# Editing a minibinder against a DUF4180 domain-containing protein

The binder covers a mostly helical surface of its target, a DUF4180 domain-containing protein, where hydrophobic side chains lie beside charged and polar ones. Nothing here is measured: both the structures and the outcomes are computed predictions.

Target sequence: MEFEKIDCNNKTVAIVSSDNKVITDVDSALDLLMSANYEAGTKHIVVDKKLITEDFFILSSGLAGEVLQKYINYGGKIAIYGDFSHYTSKPLKDFIFESNKGKDVFFVATKEEAVQKLTEII

Starting binder, 81 residues: SPELSEEELAIANRGAQIAILYMAILAGLEGVLSEEVQEEVIEAAEEHLGPIQDRLEELLRREDNQQVRFALREVNDALAQ

Here is the predicted structure of the unmutated complex.
Amino acid sequence: MEFEKIDCNNKTVAIVSSDNKVITDVDSALDLLMSANYEAGTKHIVVDKKLITEDFFILSSGLAGEVLQKYINYGGKIAIYGDFSHYTSKPLKDFIFESNKGKDVFFVATKEEAVQKLTEII
Amino acid sequence: SPELSEEELAIANRGAQIAILYMAILAGLEGVLSEEVQEEVIEAAEEHLGPIQDRLEELLRREDNQQVRFALREVNDALAQ
């Protein structure tokens, strides 16, 4: 697991790269947050959707809610990029919609958009 | 920095889970459940989700939080059955 540090608008984000999934449960999601903080100096994470277990996107699993609860409590932010157009689940569409209106979690199409969401001047 | 406690966010997460469960039961068992049993499931949902809805509305008035907004949306949709 490696981090690319990006500085923009006086904000720093960490883009994670890995051969393996980096979010598979709440503990691994917290390990990702702590690793980004120690290695890249930021709790603001950009991650490819492919590095996240599909259970995250099945909201009845509870994983997405627990991960985001912990990230918010520890001052983390996360932008997930990839293709979300094939999901038909109402709870997931609602979750993405409400998250994208917020400031802590984003679901966007590209890595560049993910970086922009976390580095926007508010 | 979070304005709601970890316990208060957990209420939102549990409320969303319960709402998703009731909606999945009603949708997944449509045509299998008698009309009487469906009404009983809806009444149980209202009994569980009513107090949760009230609590989520209180939390949202205190802080505009995306987890609370999501949970309240799911709870409201379940109660509208």

Binder helix 1 meets the target around L59, G65 and Q69, while helix 3 reaches L68, I72 and the stretch from K90 to S99. Each step edits the best design so far and is compared with it.

## 1. L21R

Binder L21, in helix 1, has no lasting contact with the target. Is L21R predicted to be a gain-of-affinity edit?

Result: Yes, predicted affinity improves, and the edit is kept. R21 only grazes target S60, too little contact to explain the gain.

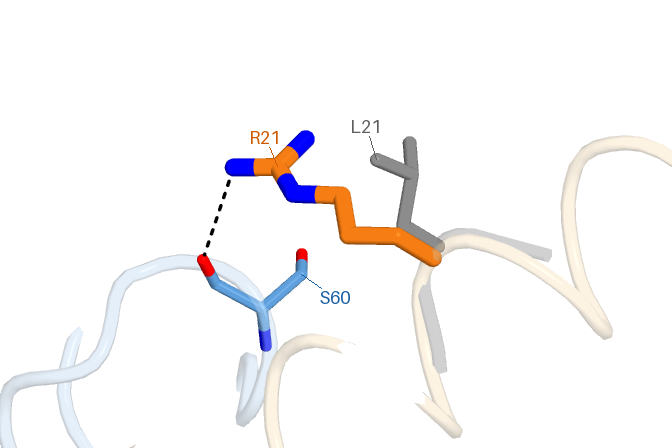
L21R beside target S60, with the old side chain gray, the new one orange and the target's residues blue. The close-ups each come from a single predicted structure, whose polar contacts are dashed; the description keeps to bonds found in a majority of the models.

## 2. D77R

Binder D77, in helix 3, forms a salt bridge with target K90 and lies near the like-charged D94. If the binder carried D77R, would its modelled binding get stronger?

Result: No, it would be expected to weaken, so D77 stays. R77 pairs with target D94 but puts positive charge beside K90. Binder E74 also loses its salt bridge to K90, and Q66 its hydrogen bond to target S99. Pairing with K90 seems the better arrangement.

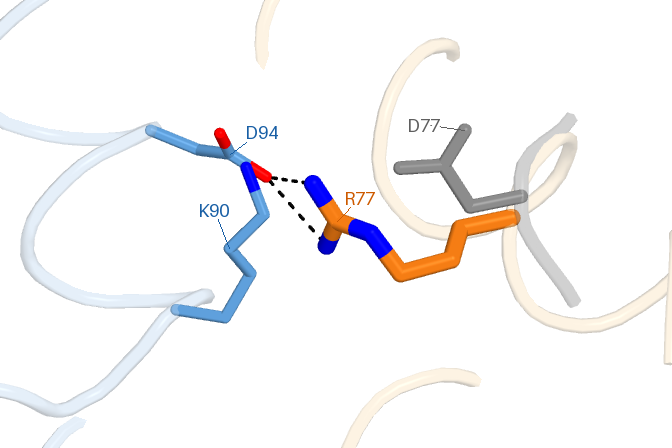
D77R with target K90 and D94.

## 3. Q66R

Binder Q66, in helix 3, rests against target L68 and S99 and hydrogen bonds to the serine. Would Q66R tighten or loosen the predicted grip?

Result: Loosen it greatly, and the edit is dropped. The variant cannot be placed reliably on the target. A long, charged side chain may suit this partly hydrophobic spot poorly.

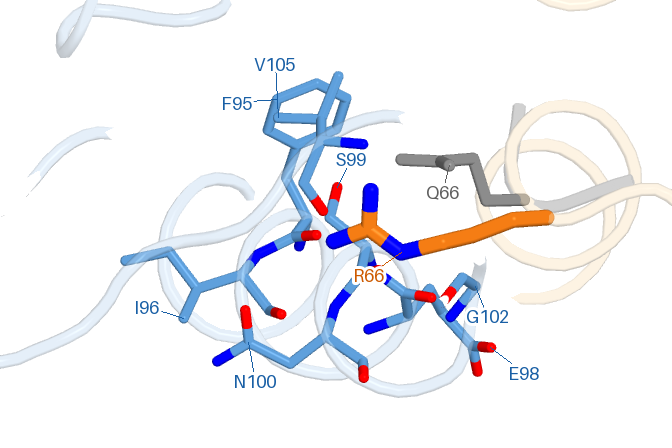
Q66R overlaid on the earlier design's pose, near target F95, E98, S99 and V105.

## 4. Q17A

Binder Q17, in helix 1, hydrogen bonds to the backbone of target L59. What is the expected affinity change for Q17A?

Result: A large decrease, so the best design so far is unchanged. No dependable binding arrangement emerges. Alanine's side chain cannot make the hydrogen bond, which this version of the interface may rely on.

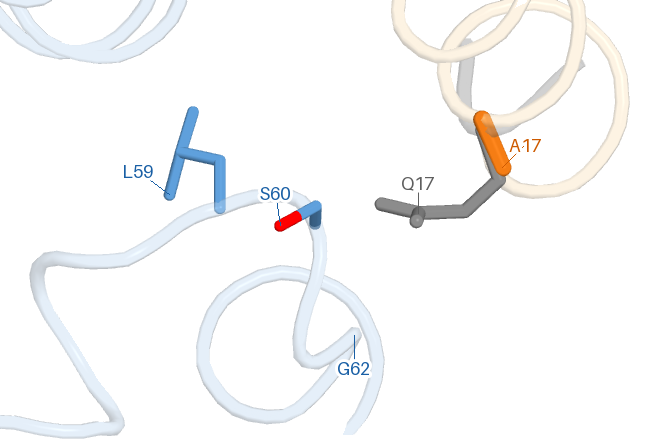
Q17A overlaid on the earlier design's pose, with target L59, S60 and G62.

## 5. N13K

Binder N13, in helix 1, sits against target G65 and hydrogen bonds to its backbone and to Q69. Does N13K raise predicted affinity?

Result: No, it sharply reduces predicted affinity and is discarded. The binder's placement becomes uncertain. Lysine may be too long, or its charge too hard to accommodate, so close to the target backbone.

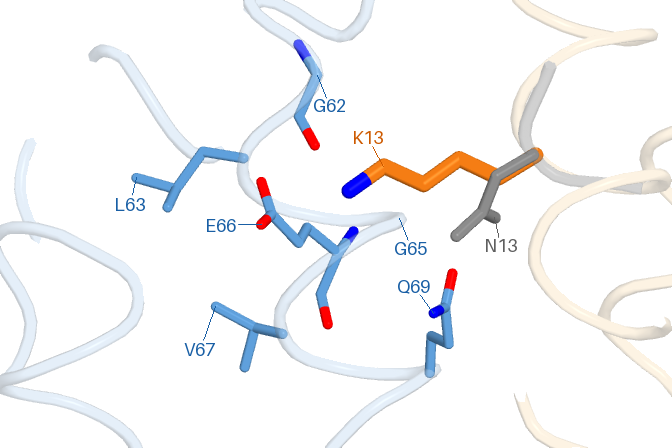
N13K overlaid on the earlier design's pose, near target G65, E66 and Q69.

## 6. Q17A, S34E, Q66L and Q67F

Binder Q17 bonds to the backbone of target L59, loop residue S34 has no steady partner, and Q66 touches target L68 and S99. Binder Q67, in helix 3, bonds to the backbone of target G65 and contacts L68, Q69 and I72. With Q17A, S34E, Q66L and Q67F together, would modelled binding get stronger?

Result: Yes, it is predicted to strengthen, and all four edits carry forward. L66 nestles against target F95, E98, S99 and V105, and F67 against L68, Q69 and F95. Binder A17 and E34 make no lasting contact. Elsewhere, binder R73 gains packing against target E98, while E6 loses target K70 and N73, and N13 loses its bond to G65.

Burying hydrophobic surface around target F95 plausibly outweighs the lost polar contacts, though no single edit can be credited. Q17A, very costly alone, is tolerated in this company.

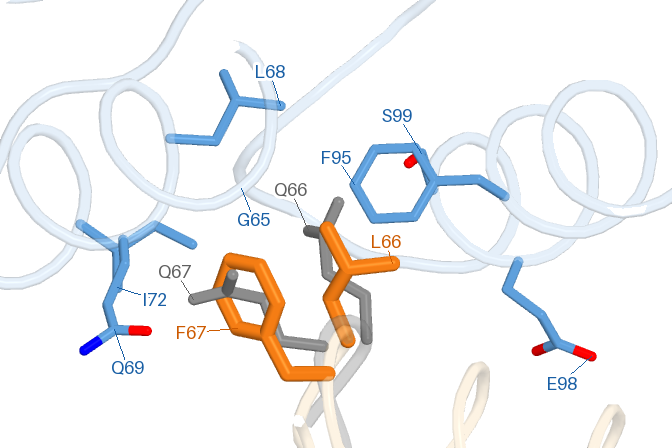
Q66L and Q67F among target L68, Q69, F95, E98 and S99.

## 7. M23I

Binder M23, in helix 1, just brushes target K90. Would M23I tighten or loosen the computed grip?

Result: Loosen it, so M23 stays. I23 touches K90 just as lightly, leaving the loss unexplained by contacts.

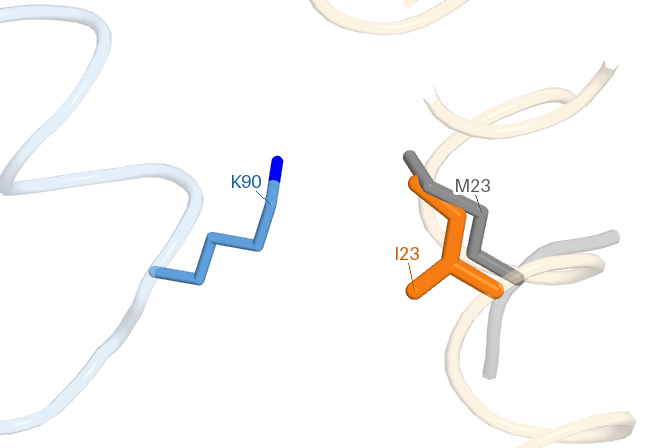
M23I beside target K90.

## 8. F70R

Binder F70, in helix 3, lies against target L59, P91, D94 and F95. What affinity change is expected for F70R?

Result: A large decrease, and F70 is retained. The variant finds no convincing position on the target. Arginine probably brings charge into a largely nonpolar patch that the aromatic ring covers well.

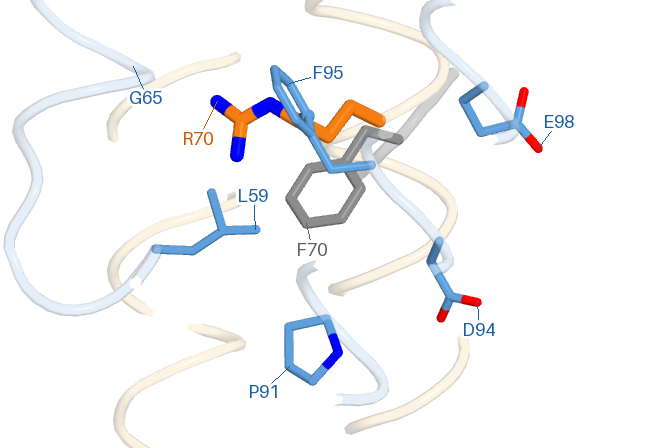
F70R with target L59, P91, D94 and F95.

## 9. F70V

The same binder ring spans target L59, P91, D94 and F95. Is F70V a gain-of-affinity edit in the prediction?

Result: No, computed affinity falls steeply, and the edit is dropped. Again the bound arrangement is uncertain. Hydrophobic character alone appears insufficient, since valine probably lacks the reach to cover this patch.

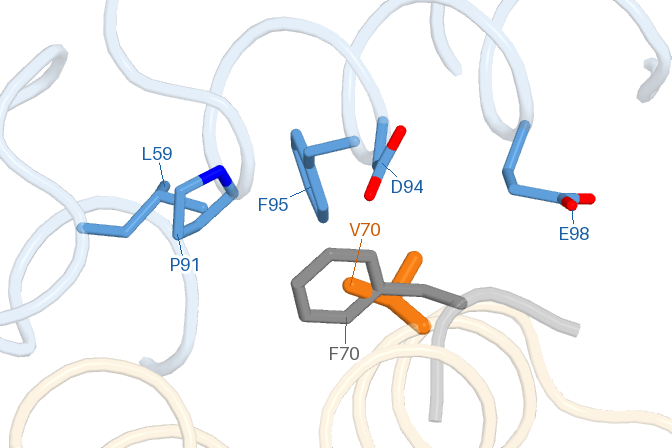
F70V with target L59, P91, D94 and F95.

## 10. L66Y

Binder L66 contacts target F95, E98, S99 and V105. If the binder carried L66Y, would its predicted binding get stronger?

Result: No, it is predicted to be much weaker, so L66 stays. Y66 reaches target I72 and keeps S99 and V105, but loses F95 and E98. Binder F67 comes away from target L68 and Q69, and R73 loses packing against E98, although binder I20, F70 and E74 gain contacts. The bulky ring seems to unsettle its neighbors.

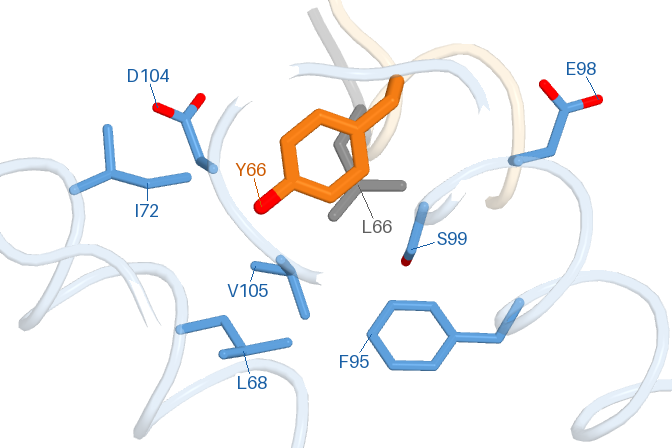
L66Y near target I72, F95, S99 and V105.

## 11. R73L

Binder R73, in helix 3, lies along target D94, F97 and E98, forming a salt bridge with E98 despite the nearby positive K101. Would R73L tighten or loosen the modelled grip?

Result: Loosen it, and R73 remains. L73 still touches target D94 and E98, but the salt bridge and the F97 contact are gone. Arginine's charge and length probably both help.

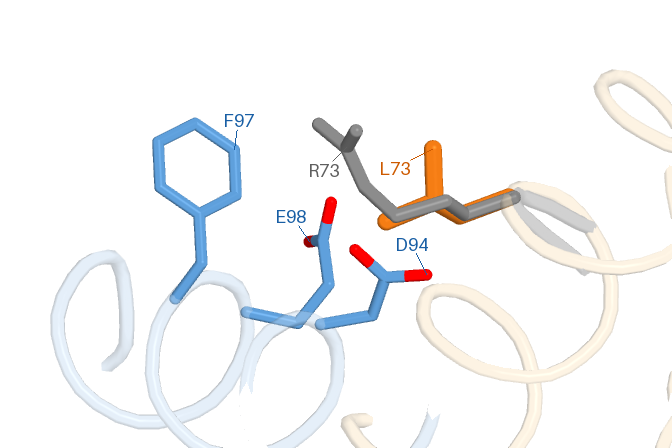
R73L with target D94, F97 and E98.

## 12. L9Q

Binder L9, in helix 1, leans on target Q69. What is the expected affinity change for L9Q?

Result: A decrease, so L9 stays. Q9 also touches Q69, so no lost partner explains the result. Leucine may simply offer a better nonpolar packing surface.

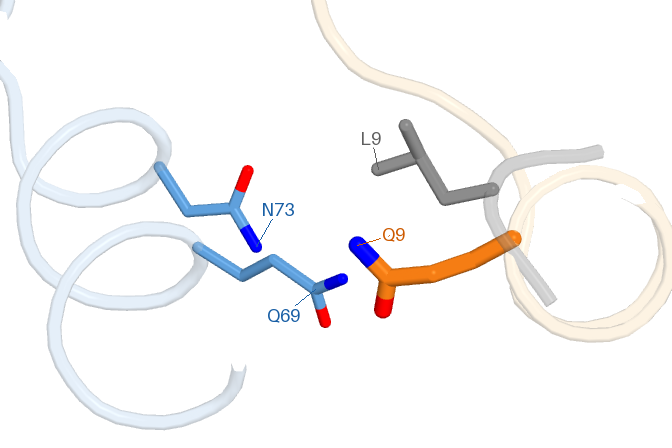
L9Q with target Q69 and N73.

## 13. L9G, R69P, F70Q and E74K

Binder L9 touches target Q69, and F70 covers the patch around target F95. Also in helix 3, binder R69 holds target E98 by a salt bridge and a bond to its backbone, while E74 pairs with target K90. Do L9G, R69P, F70Q and E74K together raise predicted affinity?

Result: No, predicted affinity drops greatly, and none is kept. No trustworthy complex emerges. Glycine and proline can destabilize helices, glutamine removes the ring, and lysine may repel target K90, but their separate effects are unknown.

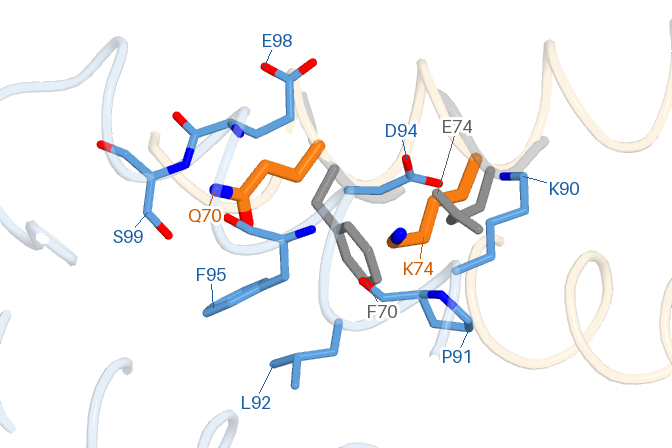
F70Q and E74K overlaid on the earlier design's pose, near target K90, P91, D94 and F95.

## 14. I42E

Binder I42, in helix 2, makes no persistent contact with the target. Would I42E strengthen modelled binding?

Result: No, binding is expected to weaken, and I42 stays. E42 has no steady target partner either, so contacts offer no explanation. The charge might disturb the binder's own packing.

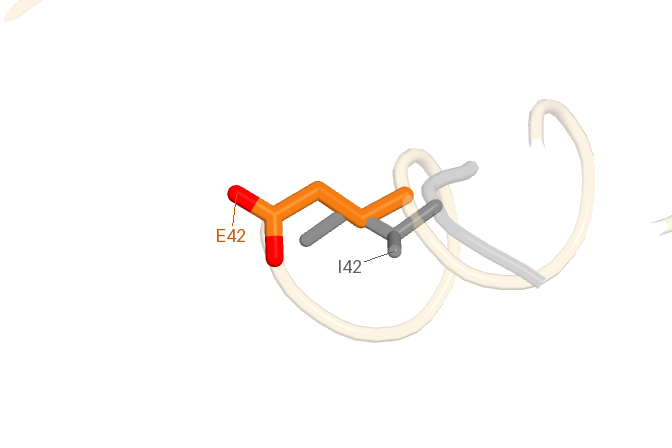
I42E, with no target residue close enough to draw.

## 15. F70E

Binder F70 sits against target L59, P91, D94 and F95. Would F70E tighten or loosen the predicted grip?

Result: Loosen it severely, and the edit is discarded. Where the binder would sit is unclear. Like arginine and valine, glutamate lacks the broad nonpolar face this site seems to need, and it may also repel target D94 and E98.

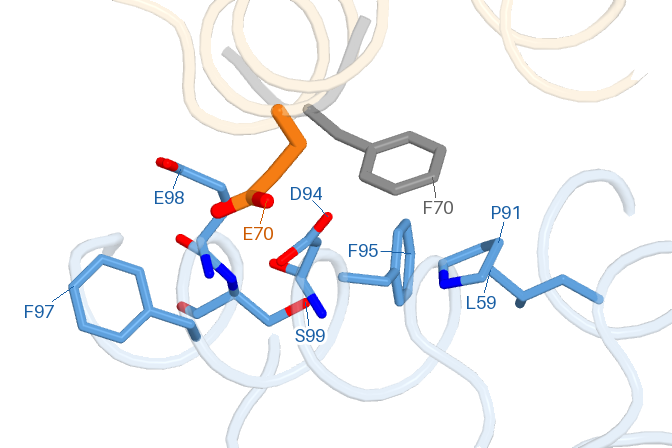
F70E overlaid on the earlier design's pose, near target L59, P91, D94, F95 and E98.

## 16. N13T

In the best design so far, binder N13 only skims target Q69. What affinity change is expected for N13T?

Result: An increase, and the edit is kept. T13 has no stable target contact, so no new interaction accounts for the gain. Compact, neutral threonine may fit where lysine does not, though the two are tried in different backgrounds.

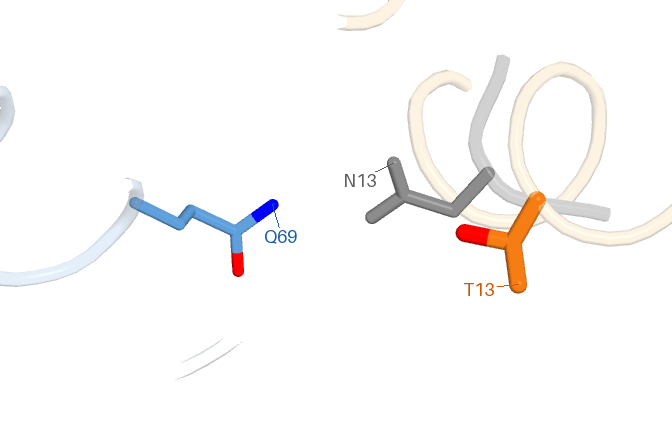
N13T beside target Q69.

## 17. E8D

Binder E8, in helix 1, has no steady partner on the target. Is E8D predicted to improve affinity?

Result: No, predicted affinity is far lower, so E8 stays. D8 likewise lacks a partner, and contacts do not explain the drop. Aspartate's weaker tendency to form helices is one possibility.

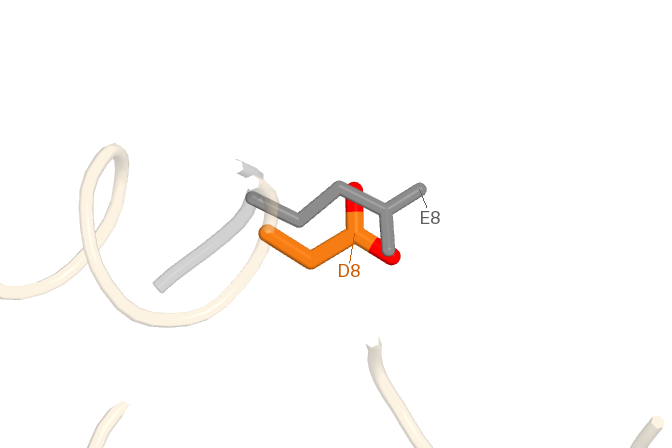
E8D, with no target residue near enough to show.

## What this target wants from a binder

The best design overall comes from step 16 and carries N13T, Q17A, L21R, S34E, Q66L and Q67F. It is predicted to bind far better than the start, with a confidently modelled interface.

Final binder: SPELSEEELAIATRGAAIAIRYMAILAGLEGVLEEEVQEEVIEAAEEHLGPIQDRLEELLRREDNLFVRFALREVNDALAQ

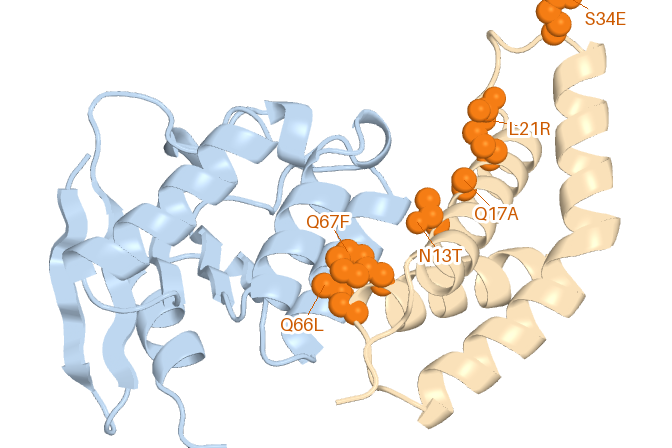
The final complex, with the target pale blue, the binder pale orange and side chains that differ from the start as orange spheres.

The predictions favor an interface carried by binder helix 3, with L66, F67 and F70 gathered around target F95. Position 70 appears to need a broad aromatic side chain, as every replacement tried is very costly. Leucine suits position 66, where arginine and tyrosine fare badly, although L66 and F67 enter only as part of a combined edit.

Around this hydrophobic center, the predictions favor complementary charges. Binder R69 and R73 pair with target E98, R73 also pairs with D94, and binder E74 and D77 pair with target K90. Helix 1 adds nonpolar contacts from L9 to target Q69 and from I20 to target P91, and does well with a compact, neutral residue at 13 and arginine at 21.

The predictions argue against putting charge in the hydrophobic center, shrinking binder F70, reversing the charge of D77 or making R73 nonpolar. They also favor keeping binder E8, M23 and I42, where edits are costly despite little or no contact with the target.